Residue replacements in a minibinder against Methanobrevibacter UPF0305 protein Msm_0064

Target sequence: MKASKLLNEIRENLKDYPIDYLKNKVTDDRYKDPLTKSLAKYNSGVYDEIYEKELENDFKINDGVVQKIKGDINFYFDKYAPNDNETKEFTKYISLYLALIVKKPLHPYGNDPKKDEVYMKNNSYYCKGRAKFIKDQKSLCRYCICKNPPFAFMF

Starting 71-residue minibinder: MTKKEKEDLKLLRDLLFSVMWYGISYIKAEVLKSLKSYPNLTKKGRKFVKRMKKAVKKGKIPEFIAKELKK

In silico complex, binder last:
């Protein structure tokens, strides 16, 4: 399928998501943990980017990969969170955008190989957890753009 | 449950869903750090934290989520 077609599908399926709930977590002092805060900030930023994105070219995306990502997320939520359809659809379409449209990490990232679990260096993305999760059917690591870090940064 | 207990469990369940997306191995350090961010939990909240830490160490987060959501 064309990237423009997928981007339109992503926008159509996210338009009714209550994004203010996610944005309010970023500033809600009841959420004191860095995982909830960093994920809420990253995903709300990605949501805003989705509606501002202008494709420079309309490249082809493999339909099989699109269906496999959807299927894996559907399977995961149907098994472990079957009543949370809203989070399922949000996760599905945010992940499709990140993995296939813009090729950015599925998780929040930084720029410090020593401090950050997921980081950008020399125009590439790296994830210190990739080797452990690439074999786990419960993760999307096989679709993530991140590479294994050089051995000097594996710890 | 009291209002405070319900709030504790809501915040901890939201953290648990965040854990689901980070993968288990780099989440051990981040979960322990995140749990220190909540010093004034109720007894029920602290019991939830203890169970969550055990599931993180065993790599059983999705199974733990499924179990807790059925309650």
């Amino acid at each position: 399928m064309k990237a423009s077609k997928l981007l339109n599908e992503i926008r159509e399926n996210l338009k009714d998501y209550p994004i203010d709930y996610l944005k309010n977590k970023v500033t809600d002092d009841r959420y004191k943990d860095p995982l909830t805060k960093s994920l809420a900030k990253y995903n709300s930023g990605v949501y805003d980017e989705i509606y501002e994105k202008e494709l420079e070219n309309d490249f082809k995306i493999n339909d099989g990969v699109v269906q496999k990502i959807k299927g894996d997320i559907n399977f995961y939520f149907d098994k472990y969170a079957p009543n949370d359809n809203e989070t399922k659809e949000f996760t599905k379409y945010i992940s499709l955008y990140l993995a296939l449209i813009v090729k950015k990490p599925l998780h929040p990232y930084g720029n410090d190989p020593k401090k950050d679990e997921v980081y950008m260096k020399n125009n590439s993305y790296y994830c210190k957890g990739r080797a452990k999760f690439i074999k786990d059917q419960k993760s999307l690591c096989r679709y993530c753009i991140c590479k294994n870090p050089p051995f000097a940064f594996m710890f | 449950m009291t209002k405070k207990e319900k709030e504790d469990l809501k915040l901890l369940r939201d953290l648990l869903f965040s854990v689901m997306w980070y993968g288990i191995s780099y989440i051990k350090a981040e979960v322990l750090k995140s749990l220190k961010s909540y010093p004034n939990l109720t007894k029920k909240g602290r019991k939830f934290v203890k169970r969550m830490k055990k599931a993180v160490k065993k790599g059983k987060i999705p199974e733990f989520i499924a179990k807790e959501l059925k309650k």

The binder's first helix spanned a site running from target Y21, K25, R30 and Y31 to a largely hydrophobic surface around L35, L39, Y76 and F77. The loop after it lay by target H107 and F133, the second helix by target K32 and D33, and the fourth helix by target Y80 and A81. All structures and binding effects described here were predicted computationally, not measured. Each candidate was made from the best design so far and compared with it.

1. S25→Y replaced a loop serine that rested against target K132 and F133. This variant was predicted to bind about as tightly as the starting design and was not kept. The tyrosine met target H107 instead, and binder E7 reached target R30, suggesting an exchange of contacts of similar worth.

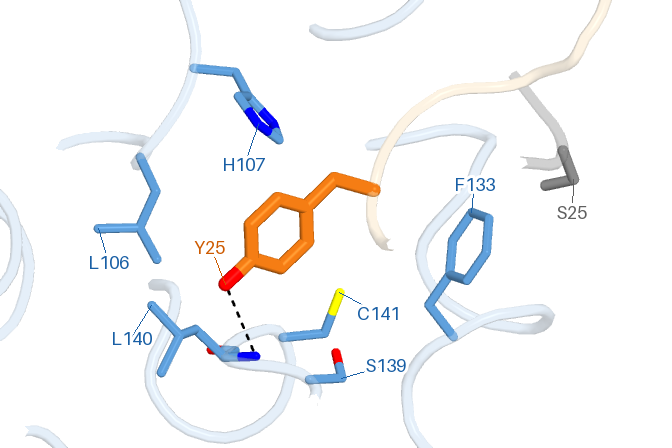
S25→Y near target H107 and F133, with the old binder laid onto the new pose, the old side chain gray, the new one orange and target residues blue. Throughout, dashed lines are the polar contacts of just the one model drawn; the text goes by what most predictions agree on, which may be fewer bonds.

2. W21→L changed a first-helix tryptophan in contact with target L39, F77 and T91. Relative to the starting design, it raised predicted affinity and was carried forward. Leucine retained target L39 and F77 and made a backbone hydrogen bond with H107. The smaller hydrophobic side chain may have let the helix settle more comfortably.

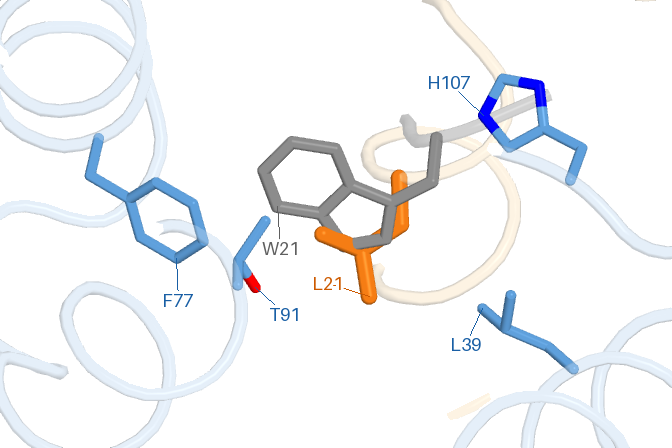
W21→L with target L39, F77, T91 and H107.

3. S34→D placed an acid in the second helix, where serine had grazed target D33, P34 and L35. The complex was predicted to form far less readily, and serine stayed. No reliable binding pose emerged. Repulsion between the new carboxylate and target D33 was a plausible cause.

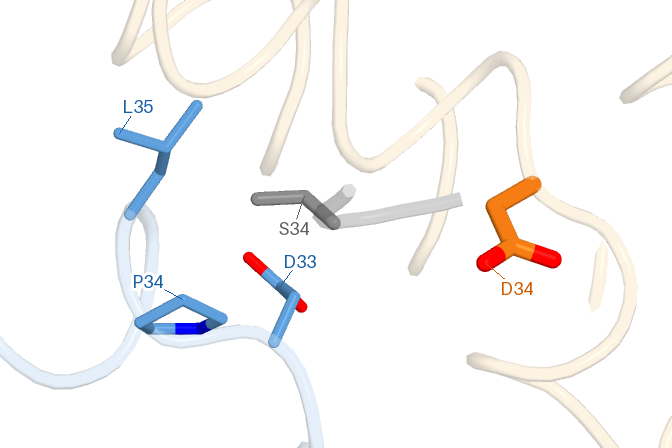
S34→D laid onto the earlier design's pose, beside target D33, P34 and L35.

4. L11→F enlarged a first-helix leucine that lay against target R30 and Y31. With this replacement, predicted binding went down sharply, and it was dropped. The binder could not be placed with confidence, perhaps because the rigid ring did not fit the space that leucine had occupied.

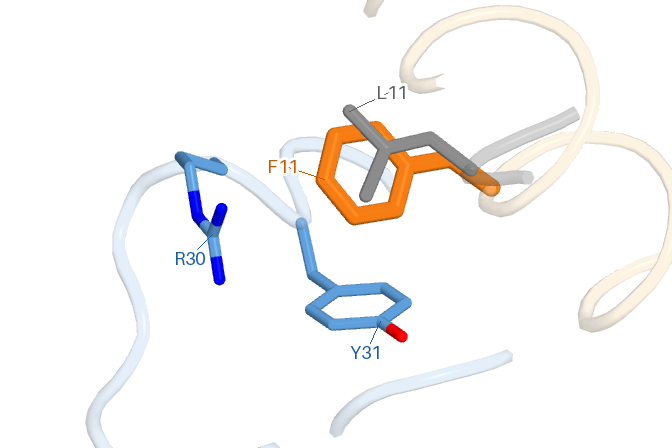
L11→F beside target R30 and Y31.

5. S37→W replaced a second-helix serine touching target K32 and D33. The variant was predicted to bind far less tightly than the best design so far and was discarded. Its position on the target was uncertain. A bulky indole was probably hard to accommodate against this charged loop.

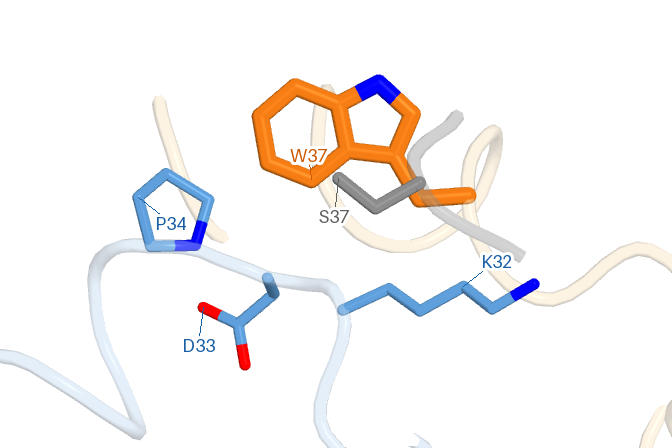
S37→W with target K32, D33 and P34.

6. G23→A added a methyl group to a loop glycine that only brushed target Y76 and F133. Against the best design so far, this lowered predicted affinity, and glycine was retained. No dependable pose was obtained. The loop may have needed glycine's backbone freedom or lacked room for a side chain.

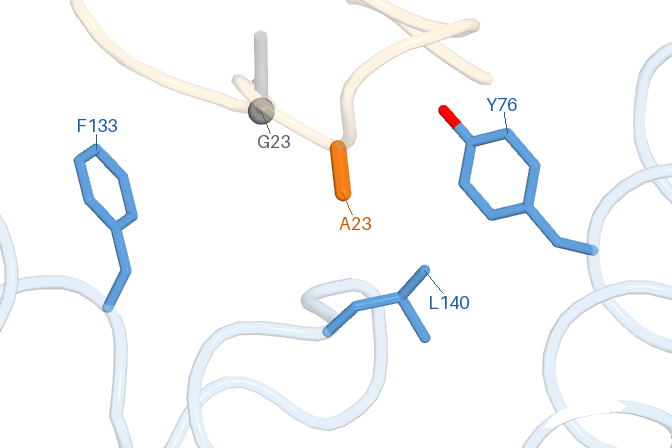
G23→A near target Y76, F133 and L140.

7. D14→S and L15→E were made together in the first helix. Binder D14 had formed a salt bridge with target K25 and hydrogen bonds with Y21 and Y31, while binder L15 touched target D33 and L35. The complex was expected to form much less readily, and neither replacement was kept. No convincing pose remained. Loss of the aspartate's polar network, a new acid near target D33, or both could have been responsible.

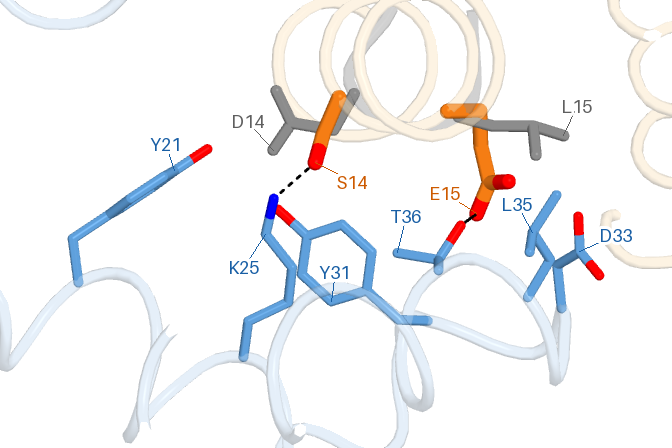
D14→S and L15→E with target Y21, K25, Y31, D33 and L35.

8. F17→Q replaced a first-helix ring nestled among target F77, A81, D84 and T87. Predicted binding went down, so phenylalanine stayed. Glutamine hydrogen-bonded to target D84 but lost the ring's packing, and binder L15 and I24 each lost a contact too. The polar bond apparently could not compensate for the hydrophobic surface given up.

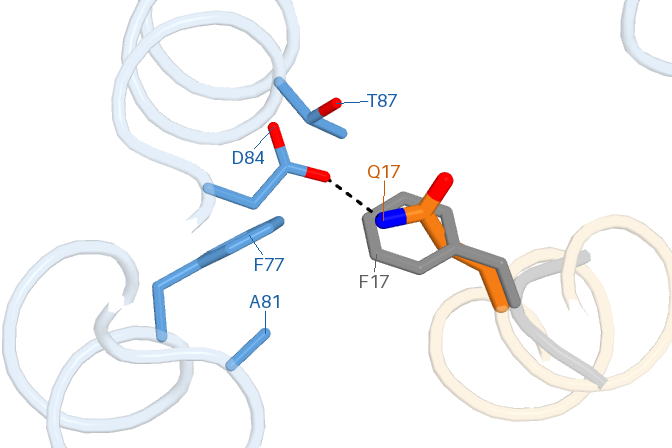
F17→Q among target F77, A81, D84 and T87.

9. P62→I altered a fourth-helix proline lying against target Y80. This candidate was predicted to bind about as tightly as the best design so far and was not adopted. Isoleucine touched the same tyrosine, suggesting that the contact did not depend on proline's particular shape.

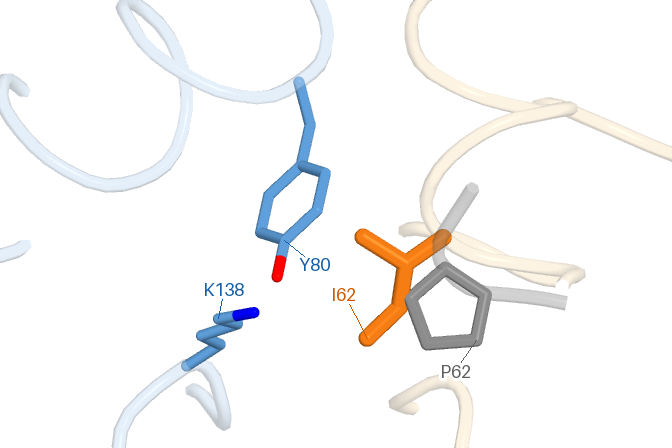
P62→I near target Y80 and K138.

10. K70→S shortened a fourth-helix lysine that had a backbone hydrogen bond with target N83. With the best design so far as the baseline, it raised predicted affinity and was kept. Serine preserved that bond and added packing against target P82, while binder Y26 regained an earlier contact with target E117. The short side chain may have let the helix end approach the target loop more closely.

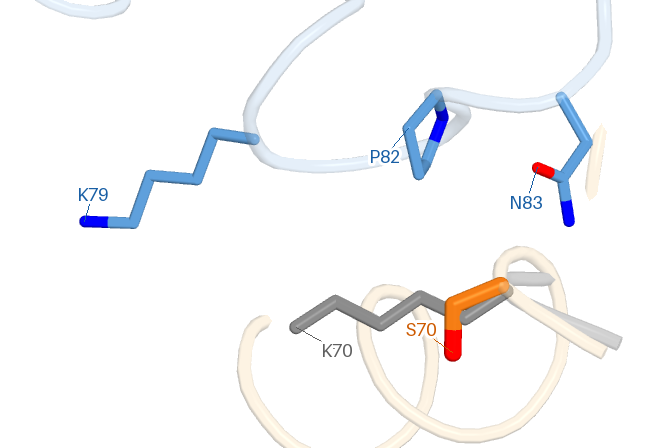
K70→S with target K79, P82 and N83.

11. S34→Q and P62→Q were combined, at binder positions then touching target L35 and Y80, respectively. The complex was predicted to form more readily, and both were carried forward. Binder Q34 kept its packing and hydrogen-bonded to the backbone of target L35, binder Q62 stayed on target Y80, and binder S18 gained packing with target L35 and T36. A longer, neutral amide plausibly suited position 34 where aspartate had not, but neither replacement was tested alone.

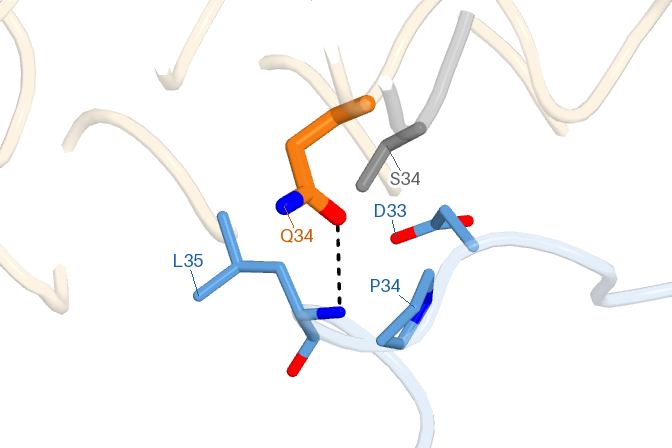
S34→Q beside target D33, P34 and L35.

12. S18→T added a methyl group to a first-helix serine that touched target L35 and T36 and hydrogen-bonded to the latter. Modelled binding went down, and serine was retained. Threonine made the same contacts, so these did not explain the decline. Its branched side chain may have been less favorable within the helix.

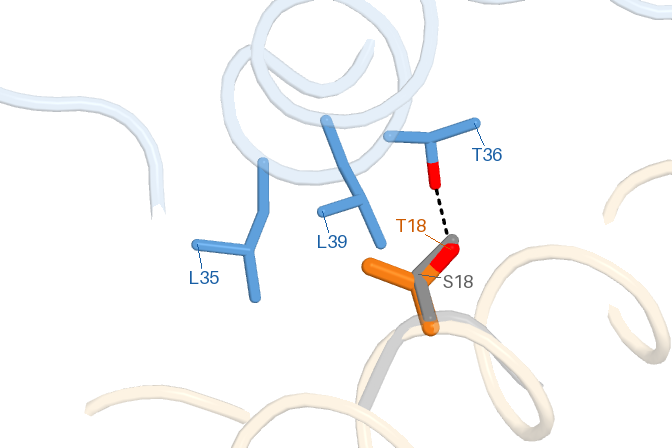
S18→T with target L35, T36 and L39.

13. Y22→M replaced the tyrosine ending the first helix, which touched target L35 and H107 and had a backbone hydrogen bond with H107. The variant was predicted to bind about as tightly as the best design so far, which stayed unchanged. Methionine lost the hydrogen bond but extended its packing to target L39 and P108, and these effects may have cancelled.

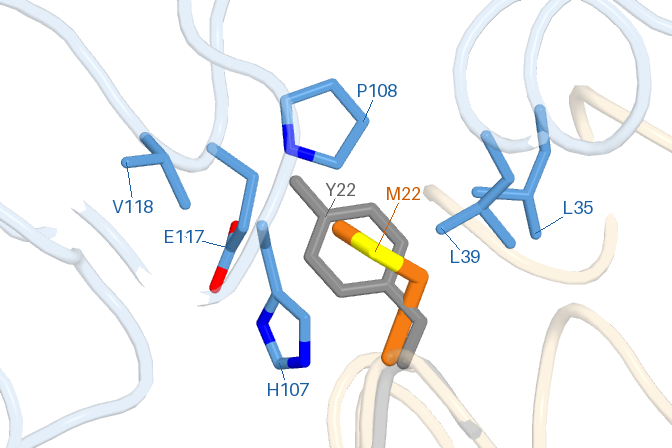
Y22→M with target L35, L39, H107 and P108.

14. L11→I substituted an isomer for the leucine resting on target R30 and Y31. It lowered predicted affinity from the baseline and was set aside. Isoleucine reached both residues, leaving no obvious explanation in its contacts. Together with the phenylalanine result, this suggested that leucine's shape mattered as well as its hydrophobicity.

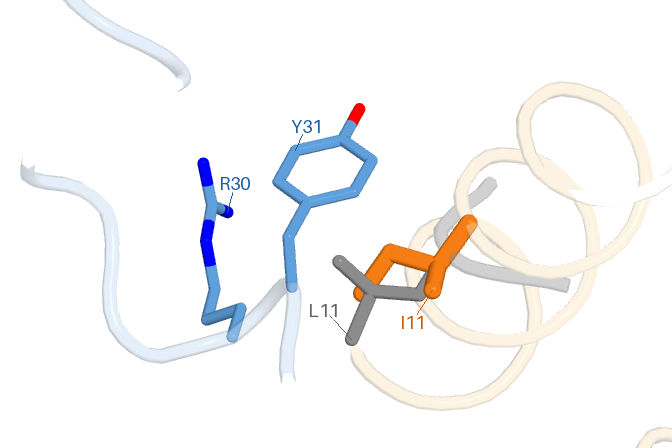
L11→I beside target R30 and Y31.

15. Y22→S and Y26→N removed two binder rings, the first lying against target L35 and H107, the second in the loop and just reaching target F133. The complex was predicted to form less readily, and the pair was dropped. Serine kept target L35 and the backbone hydrogen bond with H107 but no longer packed against that histidine, and asparagine had no lasting contact. Reduced packing was a likely cause, though the two replacements could not be separated.

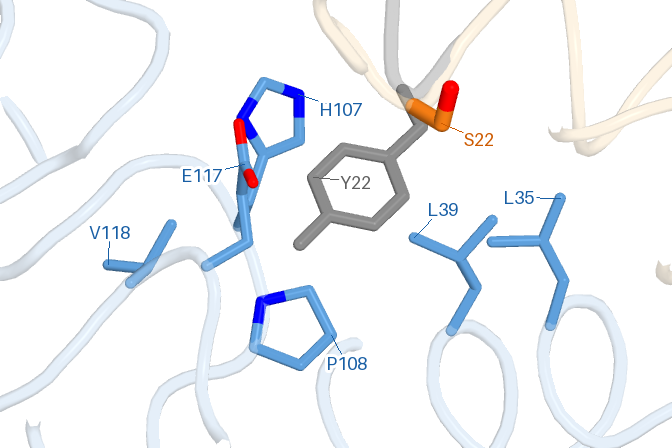
Y22→S near target L35, L39, H107 and P108.

16. G23→W introduced a tryptophan at the loop glycine, which by then had no consistent target contact. Predicted binding fell steeply, and glycine stayed. The indole nevertheless touched target Y76, F133, D136, K138 and S139. Since even alanine had been unfavorable, a side chain here probably strained the loop by more than added contacts could repay.

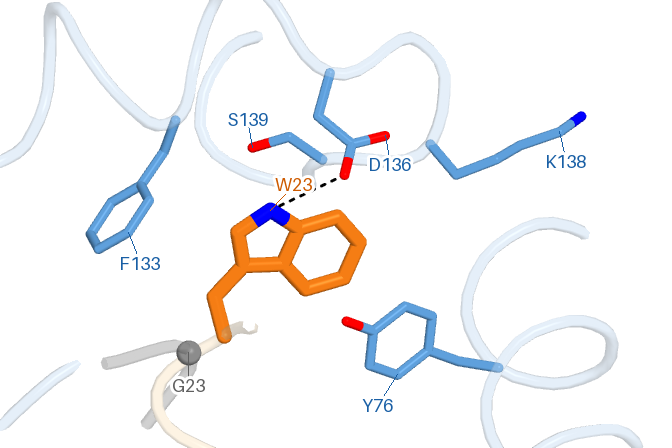
G23→W among target Y76, F133, D136, K138 and S139.

17. Y22→N put a small amide in place of the tyrosine on target L35 and H107. This variant was expected to bind less tightly than the best design so far and was not kept. Asparagine held only target L35. Given that methionine had been tolerated, the position seemed to need nonpolar reach rather than an aromatic ring.

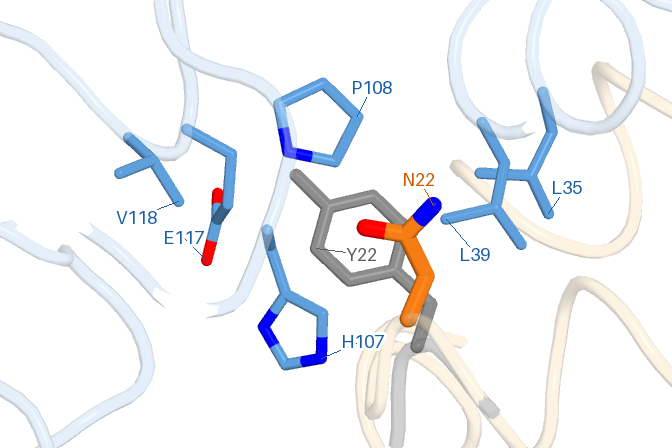
Y22→N near target L35, L39, H107 and P108.

18. Y22→M was paired with I24→G. The tyrosine had lain on target L35 and H107, while the loop isoleucine only skimmed target F133. Relative to the best design so far, the pair raised predicted affinity and was adopted. Methionine contacted target L35, L39 and H107, glycine lightly touched target Y76 and F133, and binder I27 reached target E117. Because Y22→M alone had been neutral, the gain pointed to I24→G, at least alongside methionine, possibly through a more relaxed loop.

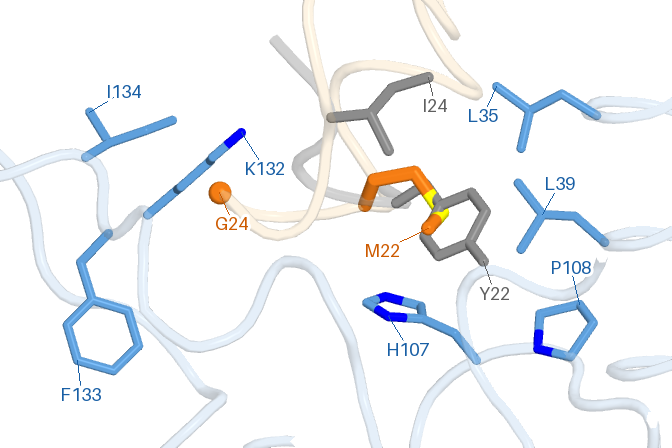
Y22→M and I24→G with target L35, L39, H107 and F133.

Candidate 18 was the best design overall, carrying W21→L, Y22→M, I24→G, S34→Q, P62→Q and K70→S. It was predicted to bind far better than the starting design, and its interface was modelled with confidence.

Final sequence: MTKKEKEDLKLLRDLLFSVMLMGGSYIKAEVLKQLKSYPNLTKKGRKFVKRMKKAVKKGKIQEFIAKELSK

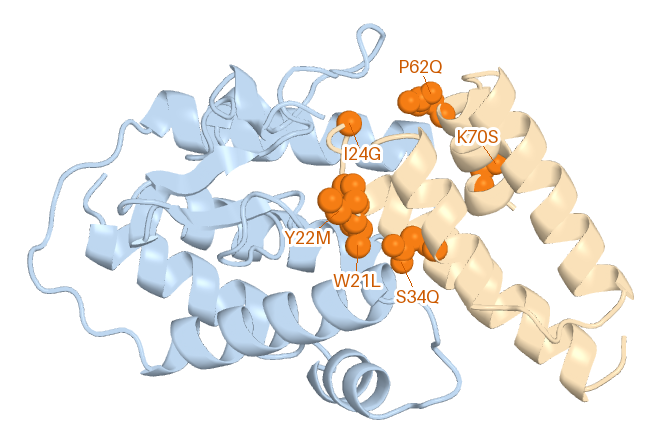
The whole final complex, with the target pale blue, the binder pale orange and side chains that differ from the start shown as orange spheres.

For this target, the predictions favored an interface carried mainly by the binder's first helix. Binder F17, M20, L21 and M22 covered the hydrophobic surface around target L35, L39, Y76 and F77. Phenylalanine was preferred to glutamine at 17, leucine to tryptophan at 21, and methionine or tyrosine to a short polar residue at 22. On the same helix, they favored leucine at 11 against target R30 and Y31, and serine at 18 beside target T36. Binder D14, which bonded to target K25 and Y31, and the nonpolar binder L15 were best retained, although they were tested only together.

Around that core, the predictions favored glycines at binder positions 23 and 24, and small serines at 37, by target K32 and D33, and at 70, by target P82. They also favored glutamines at 34 and 62, taken as a pair, facing target L35 and Y80. They disfavored an acid near target D33, bulky rings at binder positions 11 and 37, β-branched residues at 11 and 18, and either side chain tried at 23, even one that added contacts.